An asparagine in a loop of PqqD, the pyrroloquinoline quinone biosynthesis peptide chaperone from Rubrobacter, lay at the heart of the site studied here. The binder was a nanobody, numbered sequentially along its chain. All structures and binding outcomes were predicted by computation, and none was measured.

Target: MDVQVLSTSRPRLARQARTQWDPVREKRVLLSPEGVLILNETGARIIELCDGERTVGEIVERLRERYERVVEEEVCDFIARLAARRLVEVKDG

Starting nanobody: QVQLVESGGGLVQAGDSLTLSCAASGRTLFLNVIGWFRQHPGKEREFVASIYLDDGSTYYADSVKGRFTISRDDVKNMVYLQMNSLKPEDTAVYYCAAADFVPDPSSPEQYDYWGQGTQVTVSS

This is the structural model for those sequences.
Amino acid sequence: MDVQVLSTSRPRLARQARTQWDPVREKRVLLSPEGVLILNETGARIIELCDGERTVGEIVERLRERYERVVEEEVCDFIARLAARRLVEVKDG
Amino acid sequence: QVQLVESGGGLVQAGDSLTLSCAASGRTLFLNVIGWFRQHPGKEREFVASIYLDDGSTYYADSVKGRFTISRDDVKNMVYLQMNSLKPEDTAVYYCAAADFVPDPSSPEQYDYWGQGTQVTVSS
């Protein structure tokens, strides 16, 4: 499954996915019926911003307020990998 | 791409200590975990230790607990493996590996990026 993600795409956390605190692992995790993924702080921040209304471009702008080395292609690639795992849904415009 | 470069391998005597280093560079924005695996001749890579980069949580294979310590330098993209009380069965090529998504840090299939490896030889 090769999902293309563009700066104008509007990603949204998939309905079957959610984030939560995992007390056993003592980490914030991304849950789906297919399993559990652990994301770093930057990845978790992206998921919080995937509301179906923000474009990837707007997500990148928000990340750049806090992180110095944000490259849009990296963010697009990261979101595409989540979409391939059915954790994020992407609508183009 | 993430690039990983191991260093610090060599030939030592049983009971000696050795420190391996792993330098990560490139597209590291989403890296979550760095781990060490080792490969004995003719065998598959086996888990040694891993560390989560955001909170420093560590995991170890039973065969190295109490002898090996994984640590990180938050200012530099460096991870270290301190190996104490080395035994001949620790002889292997040691690989640094890294990943963005790791539900099981002990599974090599979960790691996206791998270094070239560094040889550790422990003589009797």

Initially, the backbone of binder L29, F30 and L31 in CDR1 hydrogen-bonded to that asparagine, target N40. CDR2 faced target K27, while CDR3 lay against target L37, F78 and R81. Each mutant was made from, and compared with, the best design so far, called the baseline.

The mutant with T28I and F30Y in CDR1 was a poorer predicted binder and had no reliable pose. Binder T28 had only grazed target E74, whereas F30 had nestled among target T42, G43, I46, E74, V75 and F78. An added hydroxyl may suit that largely nonpolar patch badly, but the edits were not tested separately.

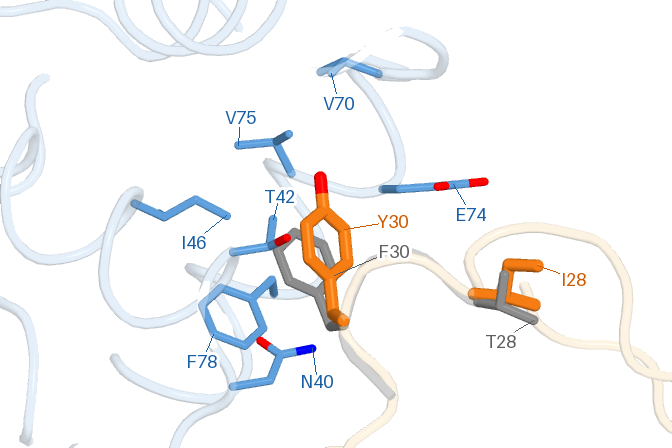
F30Y and T28I near target N40, I46 and F78, with old side chains gray, new ones orange and target residues blue. The close-ups each come from a single predicted structure, whose polar contacts are dashed; some don't hold up in repeat predictions, and the text doesn't count them.

With Y52D in CDR2, predicted binding was weaker. The tyrosine had rested on target K27 and I38, and the mutant could not be placed with confidence. A short carboxylate probably made a poor substitute for a ring covering nonpolar atoms, even with a lysine nearby.

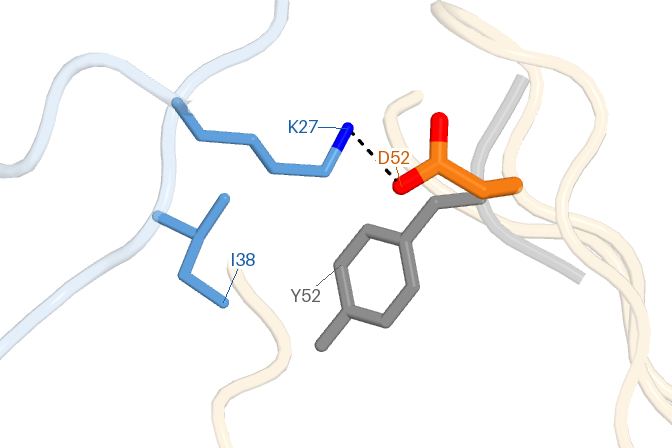
Y52D beside target K27 and I38.

N32S in CDR1 was predicted to be harmful. The asparagine had hydrogen-bonded to the backbone of target I38 and touched L39 and N40. No dependable pose emerged for serine, which may have been too small to fill the space.

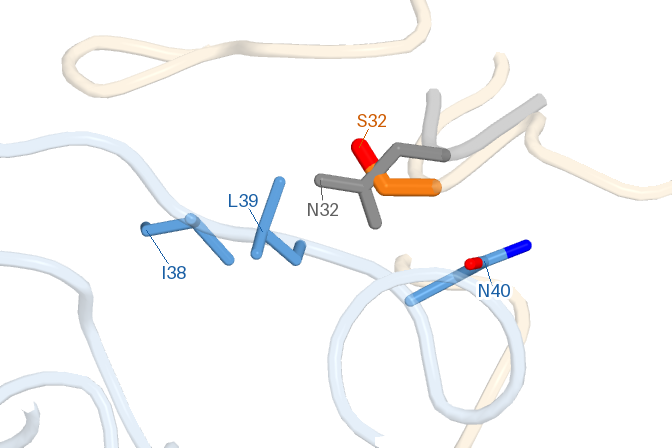
N32S with target I38, L39 and N40.

The modelled interface deteriorated with D54N in CDR2, and the pose became uncertain. The aspartate had formed a salt bridge with target K27. Since asparagine has nearly the same shape, the missing charge was the likely cause.

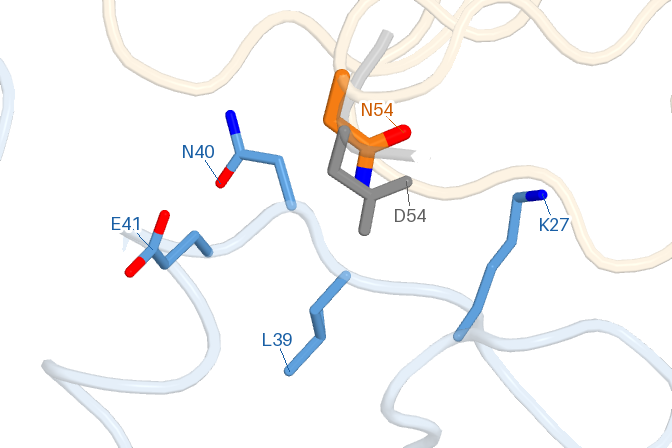
D54N near target K27, N40 and E41.

R27Y in CDR1 gave a better predicted binder. The arginine had paired with target E73 and leaned on E74. Tyrosine instead hydrogen-bonded to the backbone of target R69 and V71 while lying against V71 and E74. That combination apparently outweighed the lost salt bridge, and the mutant became the baseline.

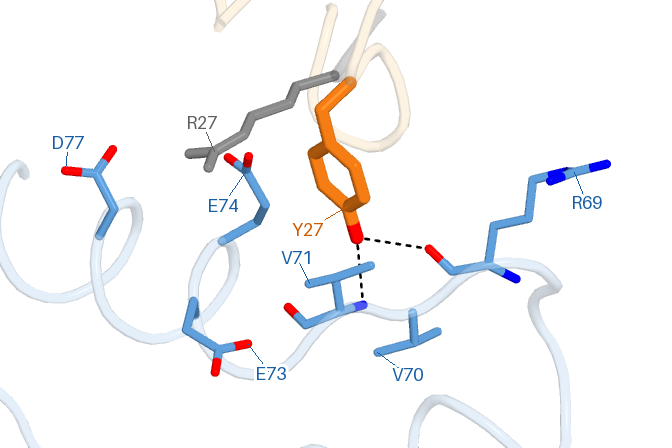
R27Y among target R69, V71, E73 and E74.

Predicted binding was far weaker with D54L in CDR2 and P103T in CDR3. The aspartate had paired with target K27 and the proline had touched target V36 and L37, but the mutant had no trustworthy pose. Losing the acid had already proved costly, though the threonine may have contributed.

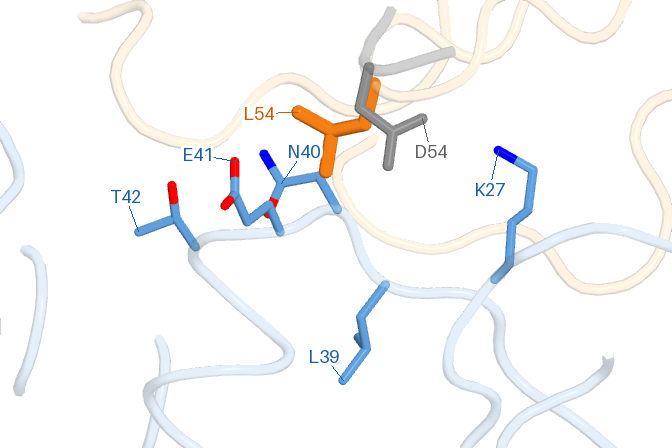
D54L near target K27 and N40, with the mutant laid onto the earlier design's pose.

Together, Y27R, N32P and P103I were predicted to be harmful. The restored arginine gave up the tyrosine's hydrogen bonds and paired with target D77, close to the like charge of target R81. Proline lost the hydrogen bond to target I38, and isoleucine, in place of the contacts with target V36 and L37, only brushed I38. The earlier comparison implicated the arginine, without clearing the other edits.

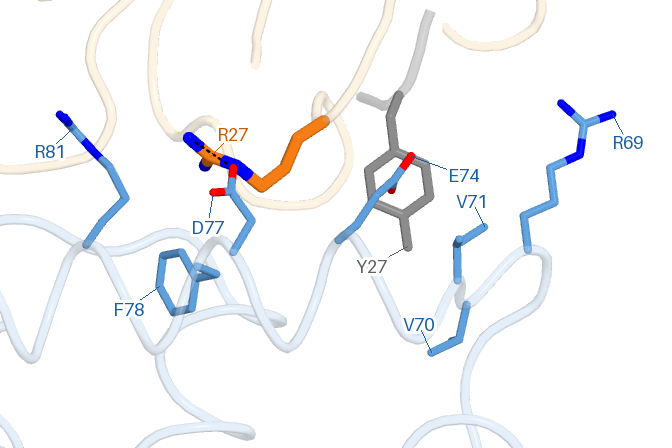
Y27R near target V71, E74, D77 and R81.

The modelled interface improved with S57R in CDR2 and P103K in CDR3, and both were carried forward. The serine had scarcely reached target K27; arginine lay against target R25, near the positive charges of both. Lysine kept the proline's contact with target L37 but not V36. These contacts did not explain the gain.

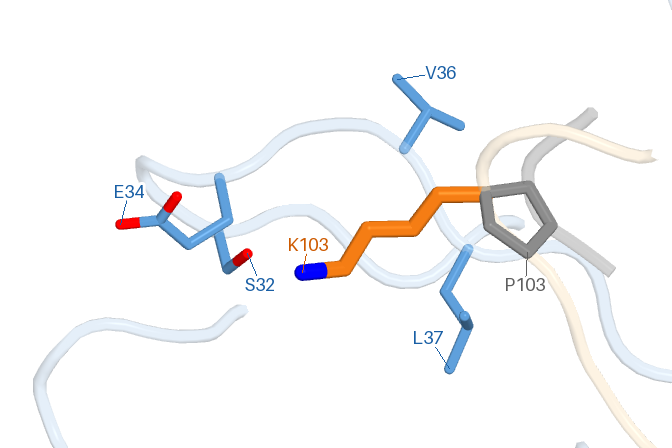
P103K beside target E34, V36 and L37.

Y27N made a far poorer predicted binder. Asparagine touched only target E74, losing the tyrosine's packing and hydrogen bonds at target R69 and V71. Binder Q1 also lost its hydrogen bond to target E74. The small amide was presumably too short to reach the loop.

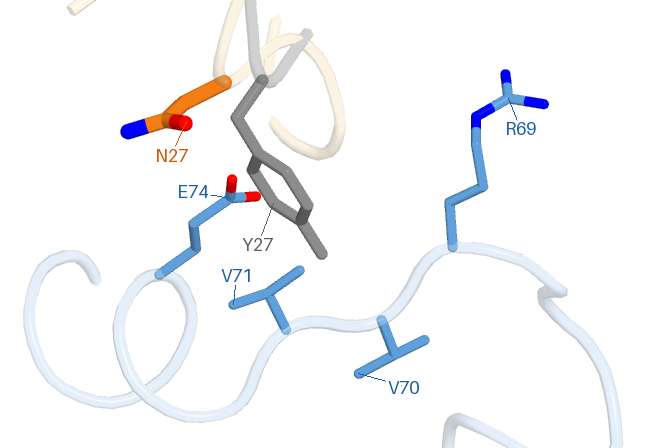
Y27N with target R69, V71 and E74.

Predicted binding was stronger with N32T, which joined the baseline. By this stage the asparagine merely touched target N40, whereas threonine hydrogen-bonded to the N40 backbone and fitted against target I38 and L39. Given the serine result, threonine's extra methyl group probably supplied packing that a hydroxyl alone could not.

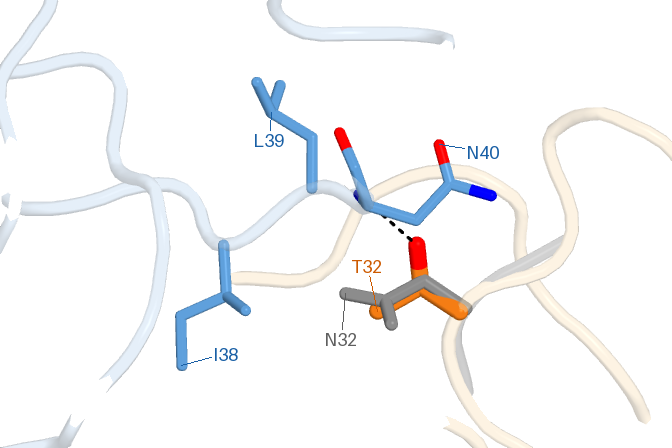
N32T against target I38, L39 and N40.

With Y27W, the modelled interface deteriorated. Tryptophan covered target R69, V71 and E74 as tyrosine had, and added V70, but made no hydrogen bonds to the loop's backbone. Extra surface apparently could not replace a well-placed hydroxyl.

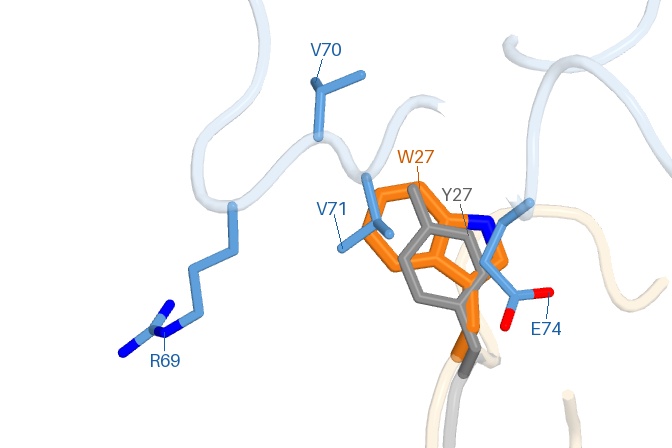
Y27W alongside target R69, V70, V71 and E74.

The mutant combining Y52F and D55E in CDR2 with Q110E in CDR3 was a better predicted binder and became the baseline. Phenylalanine kept the contact with target I38 but not K27. Binder E55 retained the salt bridge to target K27 without the aspartate's closeness to the like charge of target E26. Binder E110 formed a salt bridge with target R85, which glutamine had hardly reached. Elsewhere, binder K103 paired with target E34, while binder R57 lost a pairing with target E26. Better charge matching was a plausible cause, though no edit was isolated.

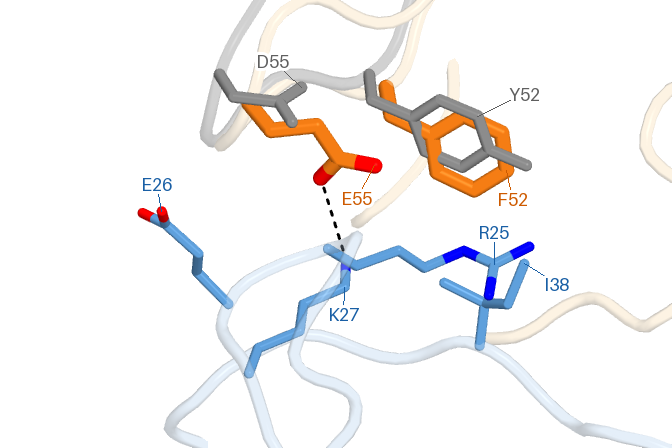
D55E and Y52F near target E26, K27 and I38.

F30L was predicted to be harmless, but brought no gain and was not kept. Leucine still touched target T42 and F78, while losing the contacts with target I46, E74 and V75 and the backbone hydrogen bond to N40. The contacts did not reveal why this cost so little.

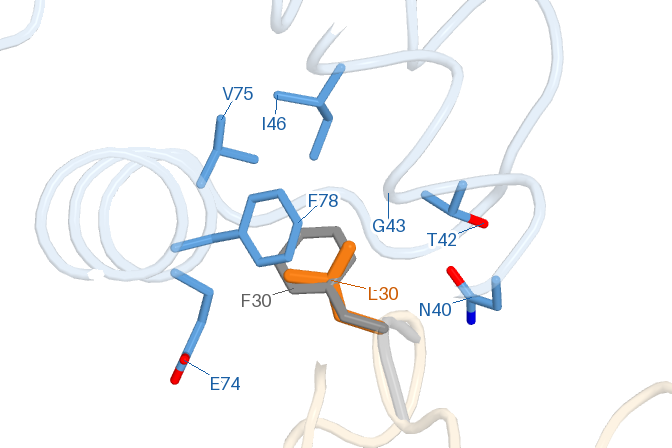
F30L among target T42, I46, V75 and F78.

V102I in CDR3 left predicted binding about the same, and the baseline stood. Both residues hydrogen-bonded to target I38 backbone to backbone, an interaction that an extra side-chain carbon need not disturb.

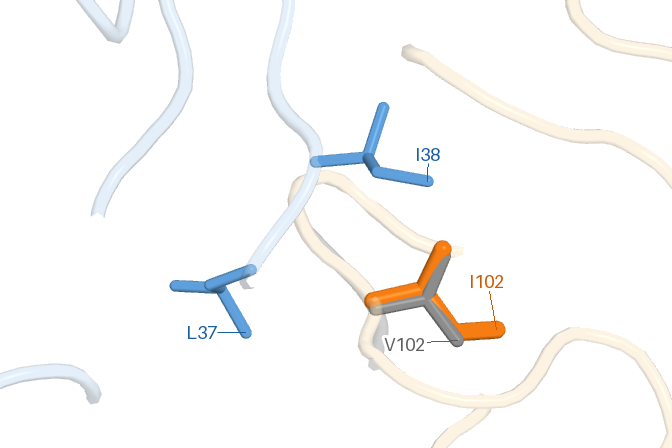
V102I beside target L37 and I38.

Predicted binding was weaker with G26N and L31I in CDR1. Binder position 26 had no lasting target contact before or after, and position 31 kept its backbone hydrogen bond to target N40. However, binder Y27 lost its hydrogen bonds to target R69 and V71, and binder Q1 its bond to target E74. Replacing a flexible glycine or adding a branch near the backbone may have reshaped CDR1.

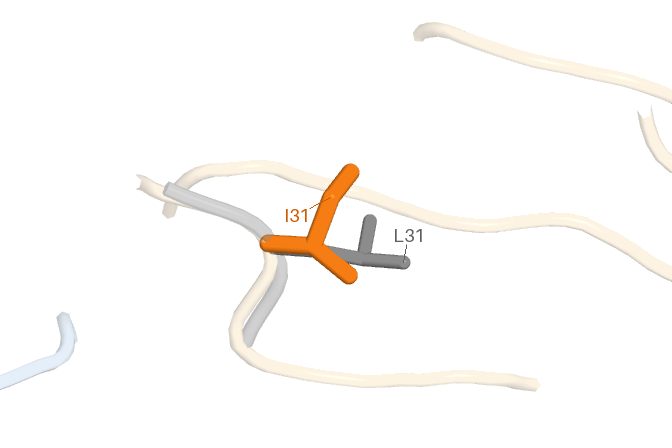
L31I, with no target residue close enough to be drawn.

V102I with K103E was predicted to be harmless and was not adopted. Isoleucine again preserved the backbone bond to target I38. Glutamate gave up the lysine's salt bridge with target E34 and its contact with L37, touching target G35 instead. That salt bridge therefore seemed dispensable.

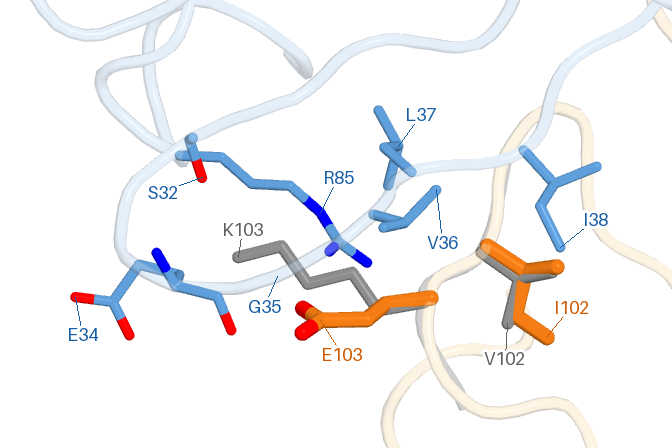
K103E and V102I near target E34, G35, L37 and I38.

The combination of F30Y, D100K and V102M gave a far poorer predicted binder. Tyrosine kept the phenylalanine's packing but lost the backbone hydrogen bond to target N40, while methionine retained the bond to target I38. In CDR3, binder D100 had touched target F78 and paired with R81; lysine paired with target D77 instead and brought a positive charge close to R81. Binder E110 also lost its salt bridge to target R85. The charge reversal was a likely contributor, but the blame could not be divided.

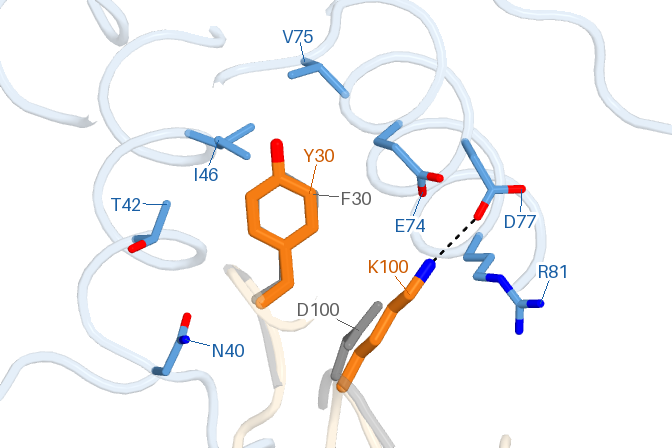
F30Y and D100K near target N40, I46, D77 and R81.

The best design overall carried R27Y, N32T, Y52F, D55E, S57R, P103K and Q110E. It was a far better predicted binder than the starting nanobody, with a confidently modelled interface.

Final nanobody: QVQLVESGGGLVQAGDSLTLSCAASGYTLFLTVIGWFRQHPGKEREFVASIFLDEGRTYYADSVKGRFTISRDDVKNMVYLQMNSLKPEDTAVYYCAAADFVKDPSSPEEYDYWGQGTQVTVSS

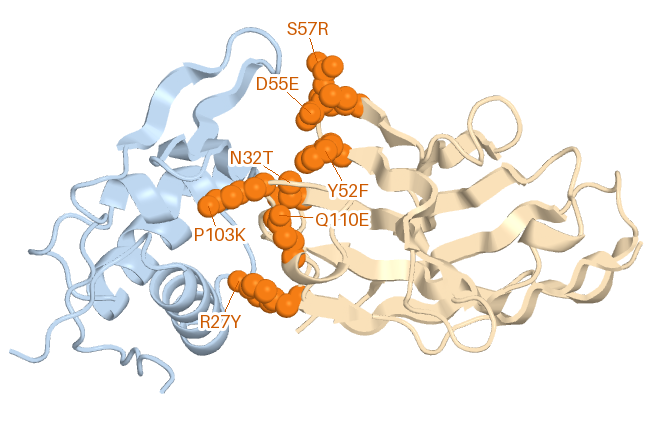
The whole final complex, with the target pale blue, the binder pale orange and side chains that differ from the start as orange spheres.

The predictions favored a binder whose backbone met target N40 through positions 29 to 31 and target I38 through position 102. Among binder side chains, they preferred tyrosine at 27, reaching the backbone of target R69 and V71, and threonine at 32. Nonpolar packing came from phenylalanine at 30, where leucine also served, from a ring at 52, and from F101 against target L37, F78 and L82, although F101 was never varied. The favored design also set acids against the target's basic residues: binder D54 and E55 at K27, D100 and D112 at R81, and E110 at R85, with D54 the only one tested alone. Binder positions 102 and 103 tolerated some change.

The predictions argued against removing the binder's charge at 54, placing aspartate at 52 or serine at 32, and replacing Y27 with asparagine, tryptophan or arginine. Less certainly, because these edits came only in combinations, they disfavored tyrosine at 30, lysine at 100 and the pairing of G26N with L31I.